# Reading a nanobody interface, change by change

The starting design is a 120-residue nanobody that sits across a loop and neighbouring helices of its target, a Chloroflexota protein annotated as cyclic nucleotide-binding.

Target: MTAQKKTAYISLQHVTKNFPLTSGVFTALDDVNIAFRSSEFTCVVGRSGSGKSTLMNMITGIDKPTAGKIVVAGNPIQDFTENERAHWRGKNLGIVFQFYQLIPVLSLLENVMLPMQLLGETDLPKIEQKALRLLAAVNLKDQAHQRPERVSGGQQQCAAIARALANDPPILIADEPTGNLGSDDAAMVLDIFVNLVKEGKTVIMVTHDNDLAKQADRIIHLSDGKVVGDSNHSHQKAAKKTRKTSHEK

Starting design: QVQLVESGGGVVQPGRSLRLSCAASGFTSGPLAIGWYRQAPGKQRELVASIFTPGSTTNYADSVKGRFTISRDNSKNTMYLQMNSLKPEDTAVYYCATAELIYGRFINYWGQGTQVTVSS

Folding the sequences together gives this model.
Amino acid sequence: MTAQKKTAYISLQHVTKNFPLTSGVFTALDDVNIAFRSSEFTCVVGRSGSGKSTLMNMITGIDKPTAGKIVVAGNPIQDFTENERAHWRGKNLGIVFQFYQLIPVLSLLENVMLPMQLLGETDLPKIEQKALRLLAAVNLKDQAHQRPERVSGGQQQCAAIARALANDPPILIADEPTGNLGSDDAAMVLDIFVNLVKEGKTVIMVTHDNDLAKQADRIIHLSDGKVVGDSNHSHQKAAKKTRKTSHEK
Amino acid sequence: QVQLVESGGGVVQPGRSLRLSCAASGFTSGPLAIGWYRQAPGKQRELVASIFTPGSTTNYADSVKGRFTISRDNSKNTMYLQMNSLKPEDTAVYYCATAELIYGRFINYWGQGTQVTVSS
Repeated sequence: MTAQKKTAYISLQHVTKNFPLTSGVFTALDDVNIAFRSSEFTCVVGRSGSGKSTLMNMITGIDKPTAGKIVVAGNPIQDFTENERAHWRGKNLGIVFQFYQLIPVLSLLENVMLPMQLLGETDLPKIEQKALRLLAAVNLKDQAHQRPERVSGGQQQCAAIARALANDPPILIADEPTGNLGSDDAAMVLDIFVNLVKEGKTVIMVTHDNDLAKQADRIIHLSDGKVVGDSNHSHQKAAKKTRKTSHEK
Repeated sequence: QVQLVESGGGVVQPGRSLRLSCAASGFTSGPLAIGWYRQAPGKQRELVASIFTPGSTTNYADSVKGRFTISRDNSKNTMYLQMNSLKPEDTAVYYCATAELIYGRFINYWGQGTQVTVSS
């Protein structure tokens, strides 16, 4: 029998992360087991000190686990050299942060072009066209030549999302992406994430806000470095009311 | 830790020149962009000149075009602003700004500023 491989697109297997202290260790992650699916919006929810930033660092390869395995799209990233991780991040991950989002001396367009240039692309007209399309997709085409300080915080975050997508990464990881935004701008950012998932991207959002987490397809609860909850949500739109009667296996 | 130290400010007469320097140290991956901002009393900070490190593209505020030149000496990790034909309107605190990419995070750095005063 040929078993279909259940696709854990991003897999943390028995992941522990310790930080040394003078008189012992601090365990930031304690035997964490998570399997993220491709093309899914997953939210990791936890309070300050829960380990969610450490978890993000494991997935992004910013830091290495003390024990366990991390496989991202078939790559055991804990085994990479630092140069390999940096190149892999540049190609495979888009990362969105709550603050320090855009480089203020650059226009929005120059900010979005930058990741492609850092990955080695030298065809400037091609880079510029792609960056303009990305900005248009977040309704910022008319602001492309503006400096970050000339646009709203919500517009800055949309430009940061466009920058994160510049190298066409399969994975977007966001750390408190709406934490500095009003409710209308937060809703707009979350709608962008939902649409990216519909386009086949895998999106992971880390937050302390349980209400924001309700927008995700799946919620993982993290407390004291441990997974304490893992629930699937169906956020099917009400545009189609037909339900399939199923005797599925 | 990245440190940016501006120097070269002072009091000069209109029409004279000054050269500002921004000595940079402590980068992990190197600077991505370099800019000079200025802030006059009671005014918002404004971009004066920038250089985008990939491709070495420069930009200038309209008020300084043709008078100011931004440049970089890679061997000394130092950035410069040559300010010619100075006007009283150029009086401000001038700040060096830069950024780098560290582990997927764009991090911005600012200097503490250097005073330029243009008066007769």

All structures and effects of sequence changes are inferred from computation, not measured. Numbering is sequential along each chain and follows no antibody scheme.

The target loop from Gln101 to Leu106 meets all three of the binder's complementarity-determining regions (CDRs), along with framework residues Tyr37, Leu47 and Trp110. CDR1 and CDR2 also cover the target helix bearing Leu114, Gln117 and Leu118, while CDR3 reaches target Ile62 and Phe97.

## Round 1: Pro54Leu + Phe106Tyr

Pro54Leu + Phe106Tyr is predicted to make a better binder than the starting design. In CDR2, leucine keeps proline's contacts with target Leu114 and Gln117 and extends to Leu118. In CDR3, tyrosine preserves the aromatic packing and adds target Gln101, hydrogen-bonding to it through the binder backbone. Either change could be responsible, and both carry forward.

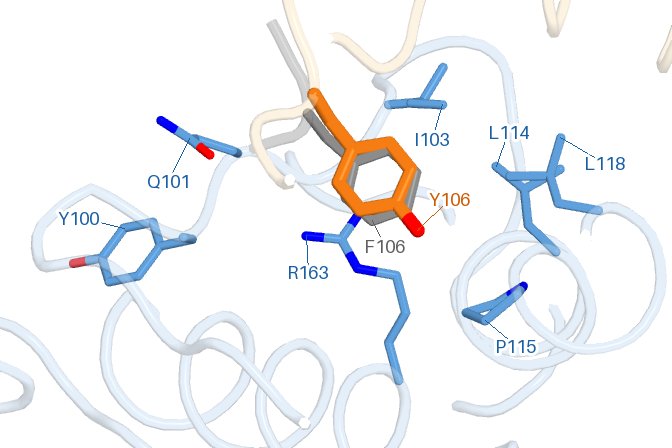
Phe106Tyr near target Gln101, Ile103, Leu114 and Arg163, with the old side chain gray, the new one orange and target residues blue. Each close-up shows one of several predicted models, with close polar atoms joined by dashes; the text counts only contacts that most of the models share.

## Round 2: Ile34Met

The predicted affinity with Ile34Met roughly equals that of the running best. Either side chain at this CDR1 position only grazes target Val105. Binder Ser50 gains packing and a hydrogen bond to that valine's backbone, without evident benefit. Ile34 stays.

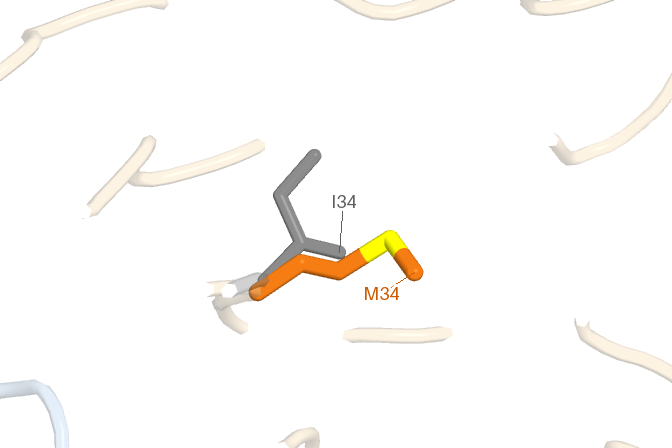
Ile34Met, with no target residue near enough to draw.

## Round 3: Asn108Pro

Bearing Asn108Pro, the binder is expected to bind far less strongly. In CDR3, Asn108 hydrogen-bonds to the backbone of target Leu102 and rests against Pro104. The variant cannot be placed reliably. Proline restricts the backbone and donates no hydrogen bond, so it may distort this end of the loop. Asn108 stays.

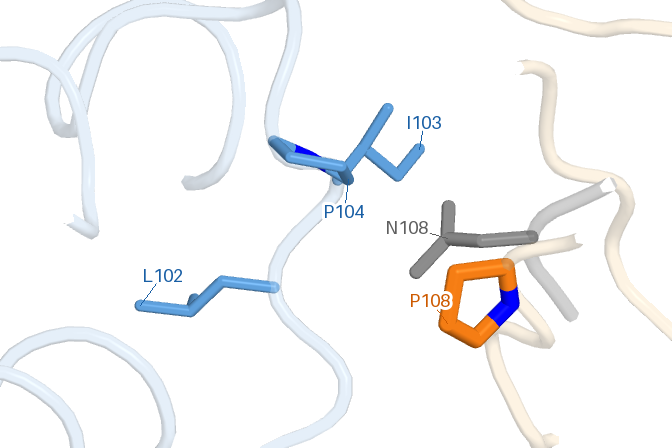
Asn108Pro beside target Leu102, Ile103 and Pro104.

## Round 4: Gly55Ala + Ile102Val

Gly55Ala + Ile102Val gives a better predicted binder than the running best. In CDR2, position 55 only brushes target Gln117 before and after, and in CDR3, position 102 has no consistent partner either way. The contacts do not explain the gain. Both changes carry forward.

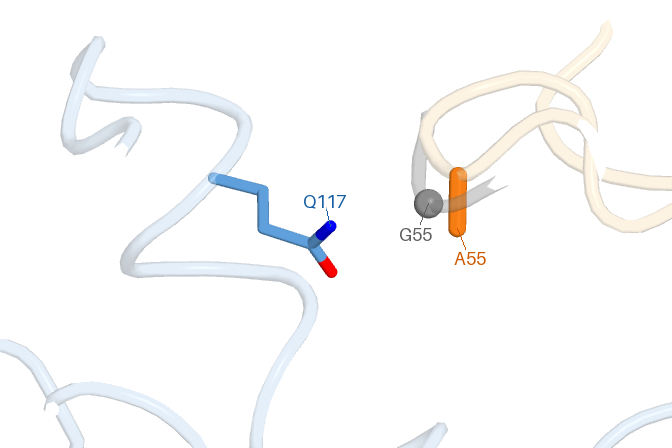
Gly55Ala beside target Gln117.

## Round 5: Ala33Ile + Asn108Leu

The computed affinity with Ala33Ile + Asn108Leu falls far below that of the running best. No dependable pose emerges. Isoleucine may crowd target Leu106, where the small CDR1 alanine fits, while leucine removes a polar group facing the target backbone. The effects cannot be separated, and neither change is kept.

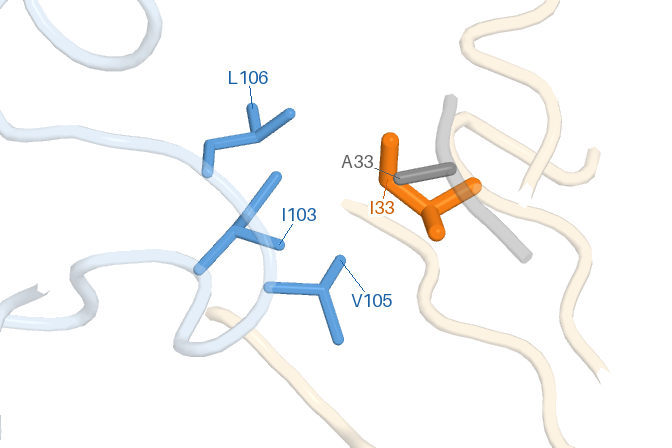
Ala33Ile beside target Ile103, Val105 and Leu106.

## Round 6: Leu32Ile + Tyr103Trp

With Leu32Ile + Tyr103Trp, the binder is predicted to bind much more weakly. In CDR1, isoleucine, branching nearer the backbone, loses target Leu118, and binder Leu54 loses target Leu114. In CDR3, tryptophan keeps target Ile62 and adds a hydrogen bond to Glu82. Poorer helix packing may outweigh that bond, or the larger ring may itself be costly. The pair is dropped.

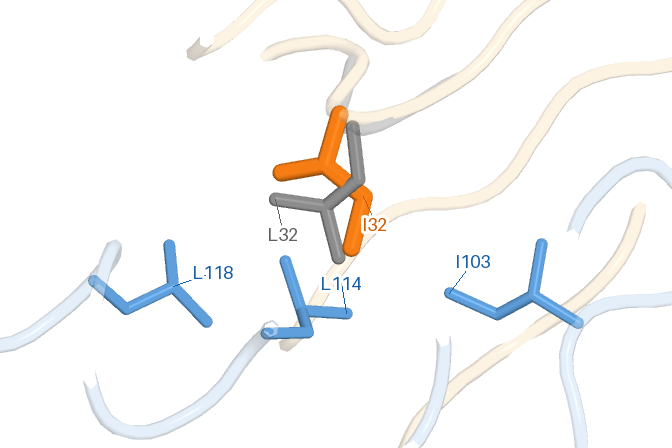
Leu32Ile among target Ile103, Leu114 and Leu118.

## Round 7: Ala55Leu + Asn108His

Ala55Leu + Asn108His is expected to make a poorer binder than the running best. Leucine reaches target Leu124, while histidine keeps the bond to target Leu102 and adds packing against Gln101 and Ile103. These added contacts leave the decline unexplained. Neither change is kept.

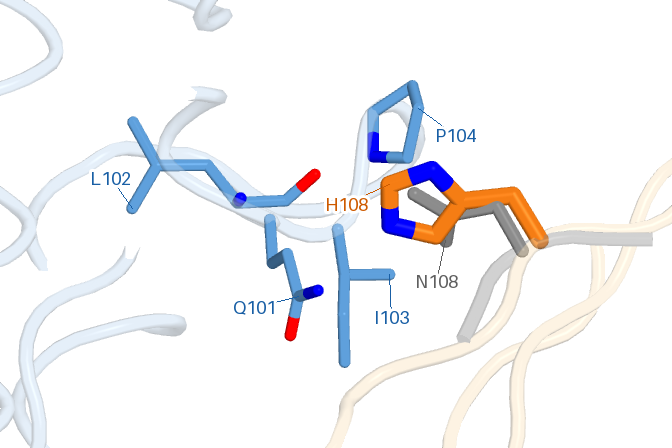
Asn108His along target Gln101, Leu102, Ile103 and Pro104.

## Round 8: Gly35Asp + Arg105Thr

The modelled affinity with Gly35Asp + Arg105Thr trails that of the running best by a wide margin. The variant's placement is uncertain. Aspartate may force a charge against hydrophobic target Val105, which the CDR1 glycine only skims. In CDR3, threonine may be too short to replace arginine against target Phe97. Both are discarded.

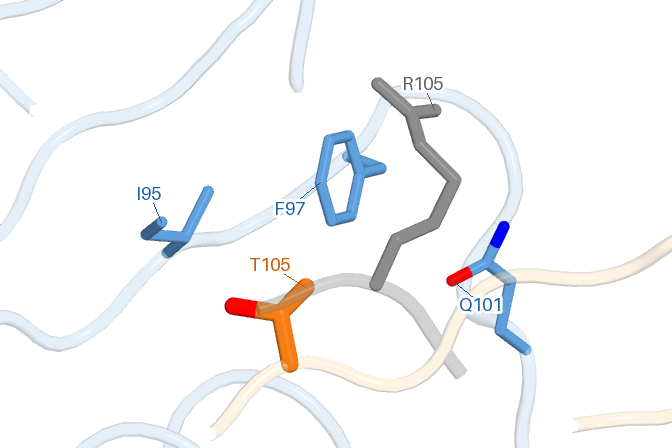
Arg105Thr near target Ile95, Phe97 and Gln101.

## Round 9: Tyr103Asp

Bearing Tyr103Asp, the binder has about the same predicted binding strength. Aspartate still touches target Ile62, although its negative charge lies near that of target Glu82. The aromatic ring therefore seems dispensable in this design. With nothing gained, Tyr103 stays.

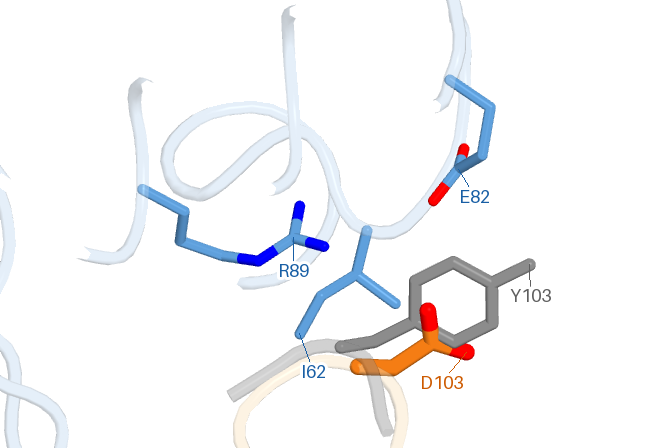
Tyr103Asp near target Ile62, Glu82 and Arg89.

## Round 10: Leu54Pro + Tyr103Asp

Leu54Pro + Tyr103Asp gives a poorer predicted binder than the running best. Proline gives up target Leu118, while aspartate forms a salt bridge with target Arg89 but remains near Glu82. Since Tyr103Asp alone is neutral, proline is the likelier cause. Neither change is kept.

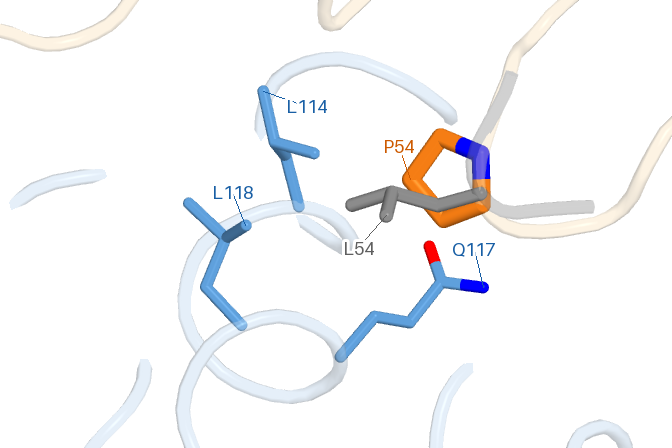
Leu54Pro beside target Leu114, Gln117 and Leu118.

## Round 11: Arg105Trp + Tyr106Gly

The expected affinity with Arg105Trp + Tyr106Gly lies far below that of the running best. No reliable pose results. Glycine removes the ring that lies against target Gln101, Ile103, Leu114 and Arg163, and rigid tryptophan may not fit where arginine meets target Phe97. Either could unseat CDR3, and both are dropped.

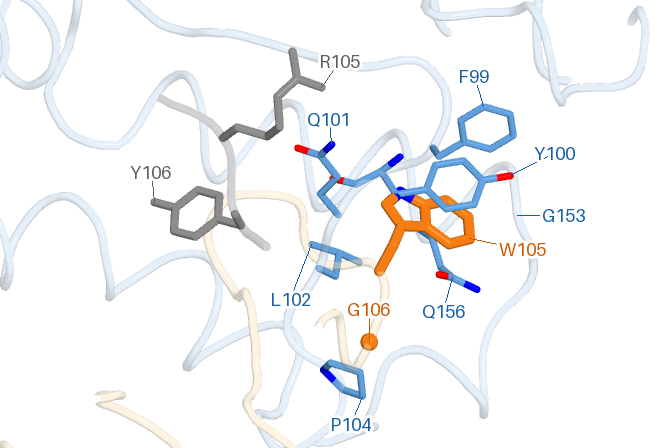
Arg105Trp + Tyr106Gly laid onto the earlier design's pose, near target Phe99, Tyr100, Gln101 and Gln156.

## Round 12: Phe52Asn

Bearing Phe52Asn, the binder is predicted to bind far more strongly. In CDR2, phenylalanine lies against target Leu106, Glu110, Leu114 and Gln117. Asparagine keeps Leu106 and hydrogen-bonds to Glu110, while binder Leu32 and Leu54 also leave target Leu114. An amide plausibly suits the charged glutamate much better than a nonpolar ring does, outweighing the lost packing. Asn52 carries forward.

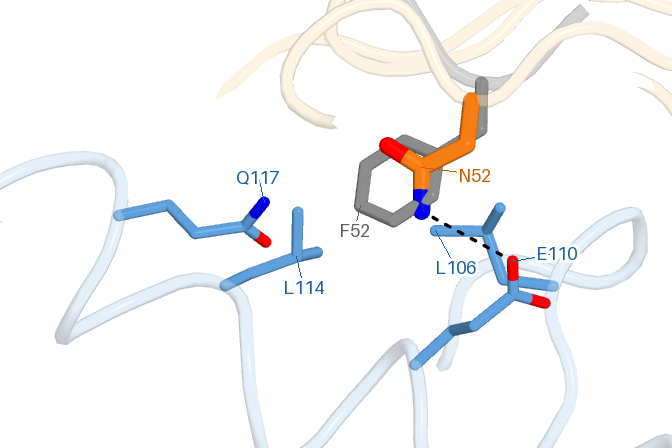
Phe52Asn among target Leu106, Glu110, Leu114 and Gln117.

## Round 13: Ala55Gly + Tyr103Asp

Ala55Gly + Tyr103Asp is modelled as a far poorer binder than the running best. Ala55 now touches target Leu124, a contact glycine loses. Aspartate again pairs with target Arg89 near the like-charged Glu82. Binder Asn52 also loses target Leu106 and Glu110, suggesting that glycine loosens CDR2, though aspartate may contribute. Neither change is kept.

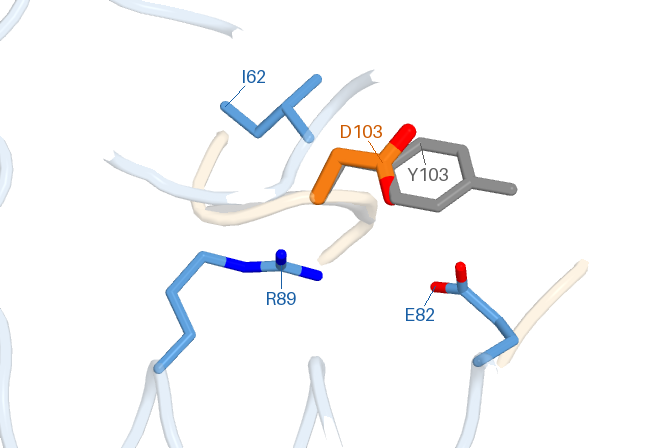
Tyr103Asp with target Ile62, Glu82 and Arg89.

## Round 14: Leu54Pro + Tyr103Gly

The predicted affinity with Leu54Pro + Tyr103Gly trails that of the running best. Proline trades target Leu118 for Leu114. Glycine gives up tyrosine's packing against target Ile62 and Glu82, leaving only glancing contact. Either loss could matter, and the pair is dropped.

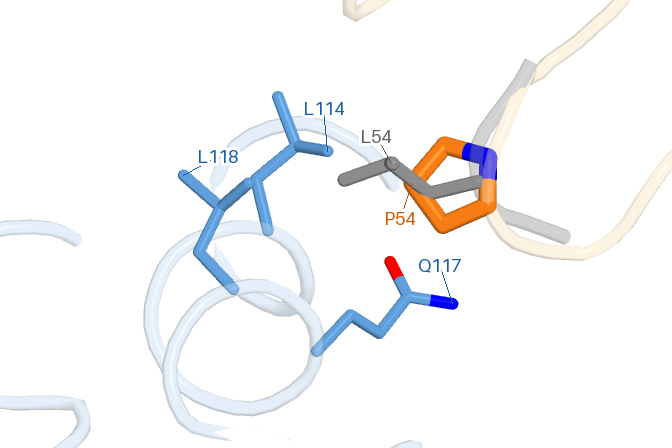
Leu54Pro near target Leu114, Gln117 and Leu118.

## Round 15: Leu54Pro + Asn108Ser

With Leu54Pro + Asn108Ser, the binder is expected to bind far less strongly. Proline again loses target Leu118, and the short serine makes no hydrogen bond to target Leu102. The bond from binder Asn52 to target Glu110 also disappears. Loosening CDR2 and CDR3 together may explain the large drop. Both changes are discarded.

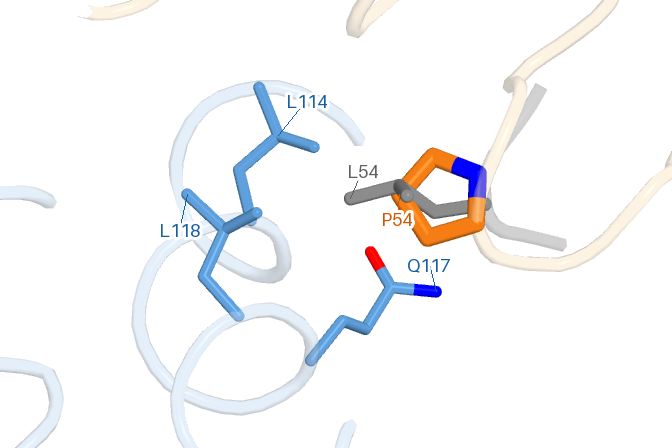
Leu54Pro with target Leu114, Gln117 and Leu118.

## Round 16: Leu32Tyr + Tyr103Val

Leu32Tyr + Tyr103Val gives a much poorer predicted binder than the running best. Tyrosine trades target Ile103 for Leu114, while valine keeps target Ile62 but loses Glu82. Binder Ser50, Leu54 and Ala55 all lose packing, so added bulk at position 32 may displace CDR2, although it is not tested alone. Neither change is kept.

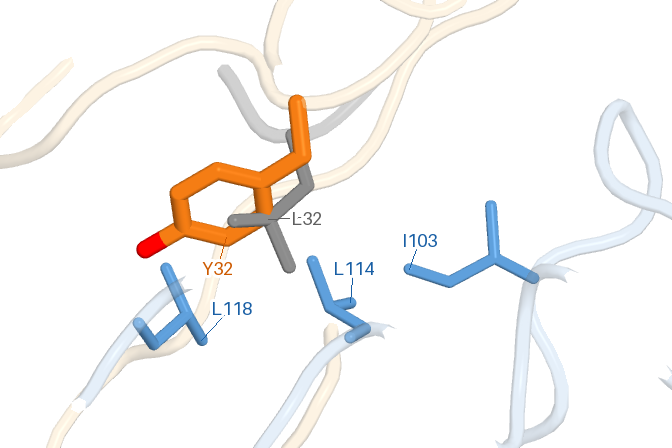
Leu32Tyr among target Ile103, Leu114 and Leu118.

## Round 17: Asn108Gln

The computed affinity with Asn108Gln about matches that of the running best. The longer amide still rests against target Pro104 but lacks the hydrogen bond to Leu102, so that bond appears not to be essential. Asn108 stays.

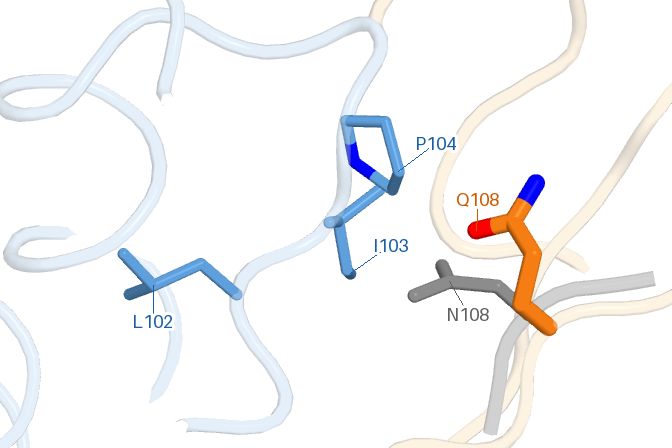
Asn108Gln beside target Leu102, Ile103 and Pro104.

## What this target wants from a binder

The best design overall carries Phe52Asn + Pro54Leu + Gly55Ala + Ile102Val + Phe106Tyr. It has a confidently modelled interface and is predicted to bind far better than the start.

Final design: QVQLVESGGGVVQPGRSLRLSCAASGFTSGPLAIGWYRQAPGKQRELVASINTLASTTNYADSVKGRFTISRDNSKNTMYLQMNSLKPEDTAVYYCATAELVYGRYINYWGQGTQVTVSS

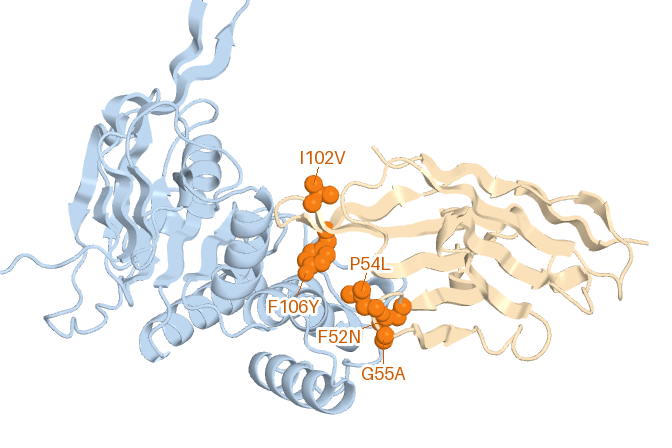
The final complex, with the target pale blue, the binder pale orange and side chains that differ from the start as orange spheres.

Along the target helix, the predictions most clearly favor a small polar side chain at binder position 52, where asparagine hydrogen-bonds to target Glu110. Paired changes also point to leucines at binder positions 32 and 54 against target Leu118, and alanine at 55 beside target Leu124.

Along the target loop, they favor an amide, asparagine or glutamine, at binder position 108. With less certainty, they favor an aromatic ring at 106, arginine at 105 and small residues at 33 and 35. Binder Tyr37 and Leu47 hold target Val105 but are never varied, while binder position 103 tolerates aspartate in at least one setting.

The predictions argue against phenylalanine at binder position 52, proline at 54 or 108, and combinations that crowd the target loop or strip packing from CDR3. Extra contacts alone do not ensure stronger predicted binding, so each side chain should match the space and polarity it faces.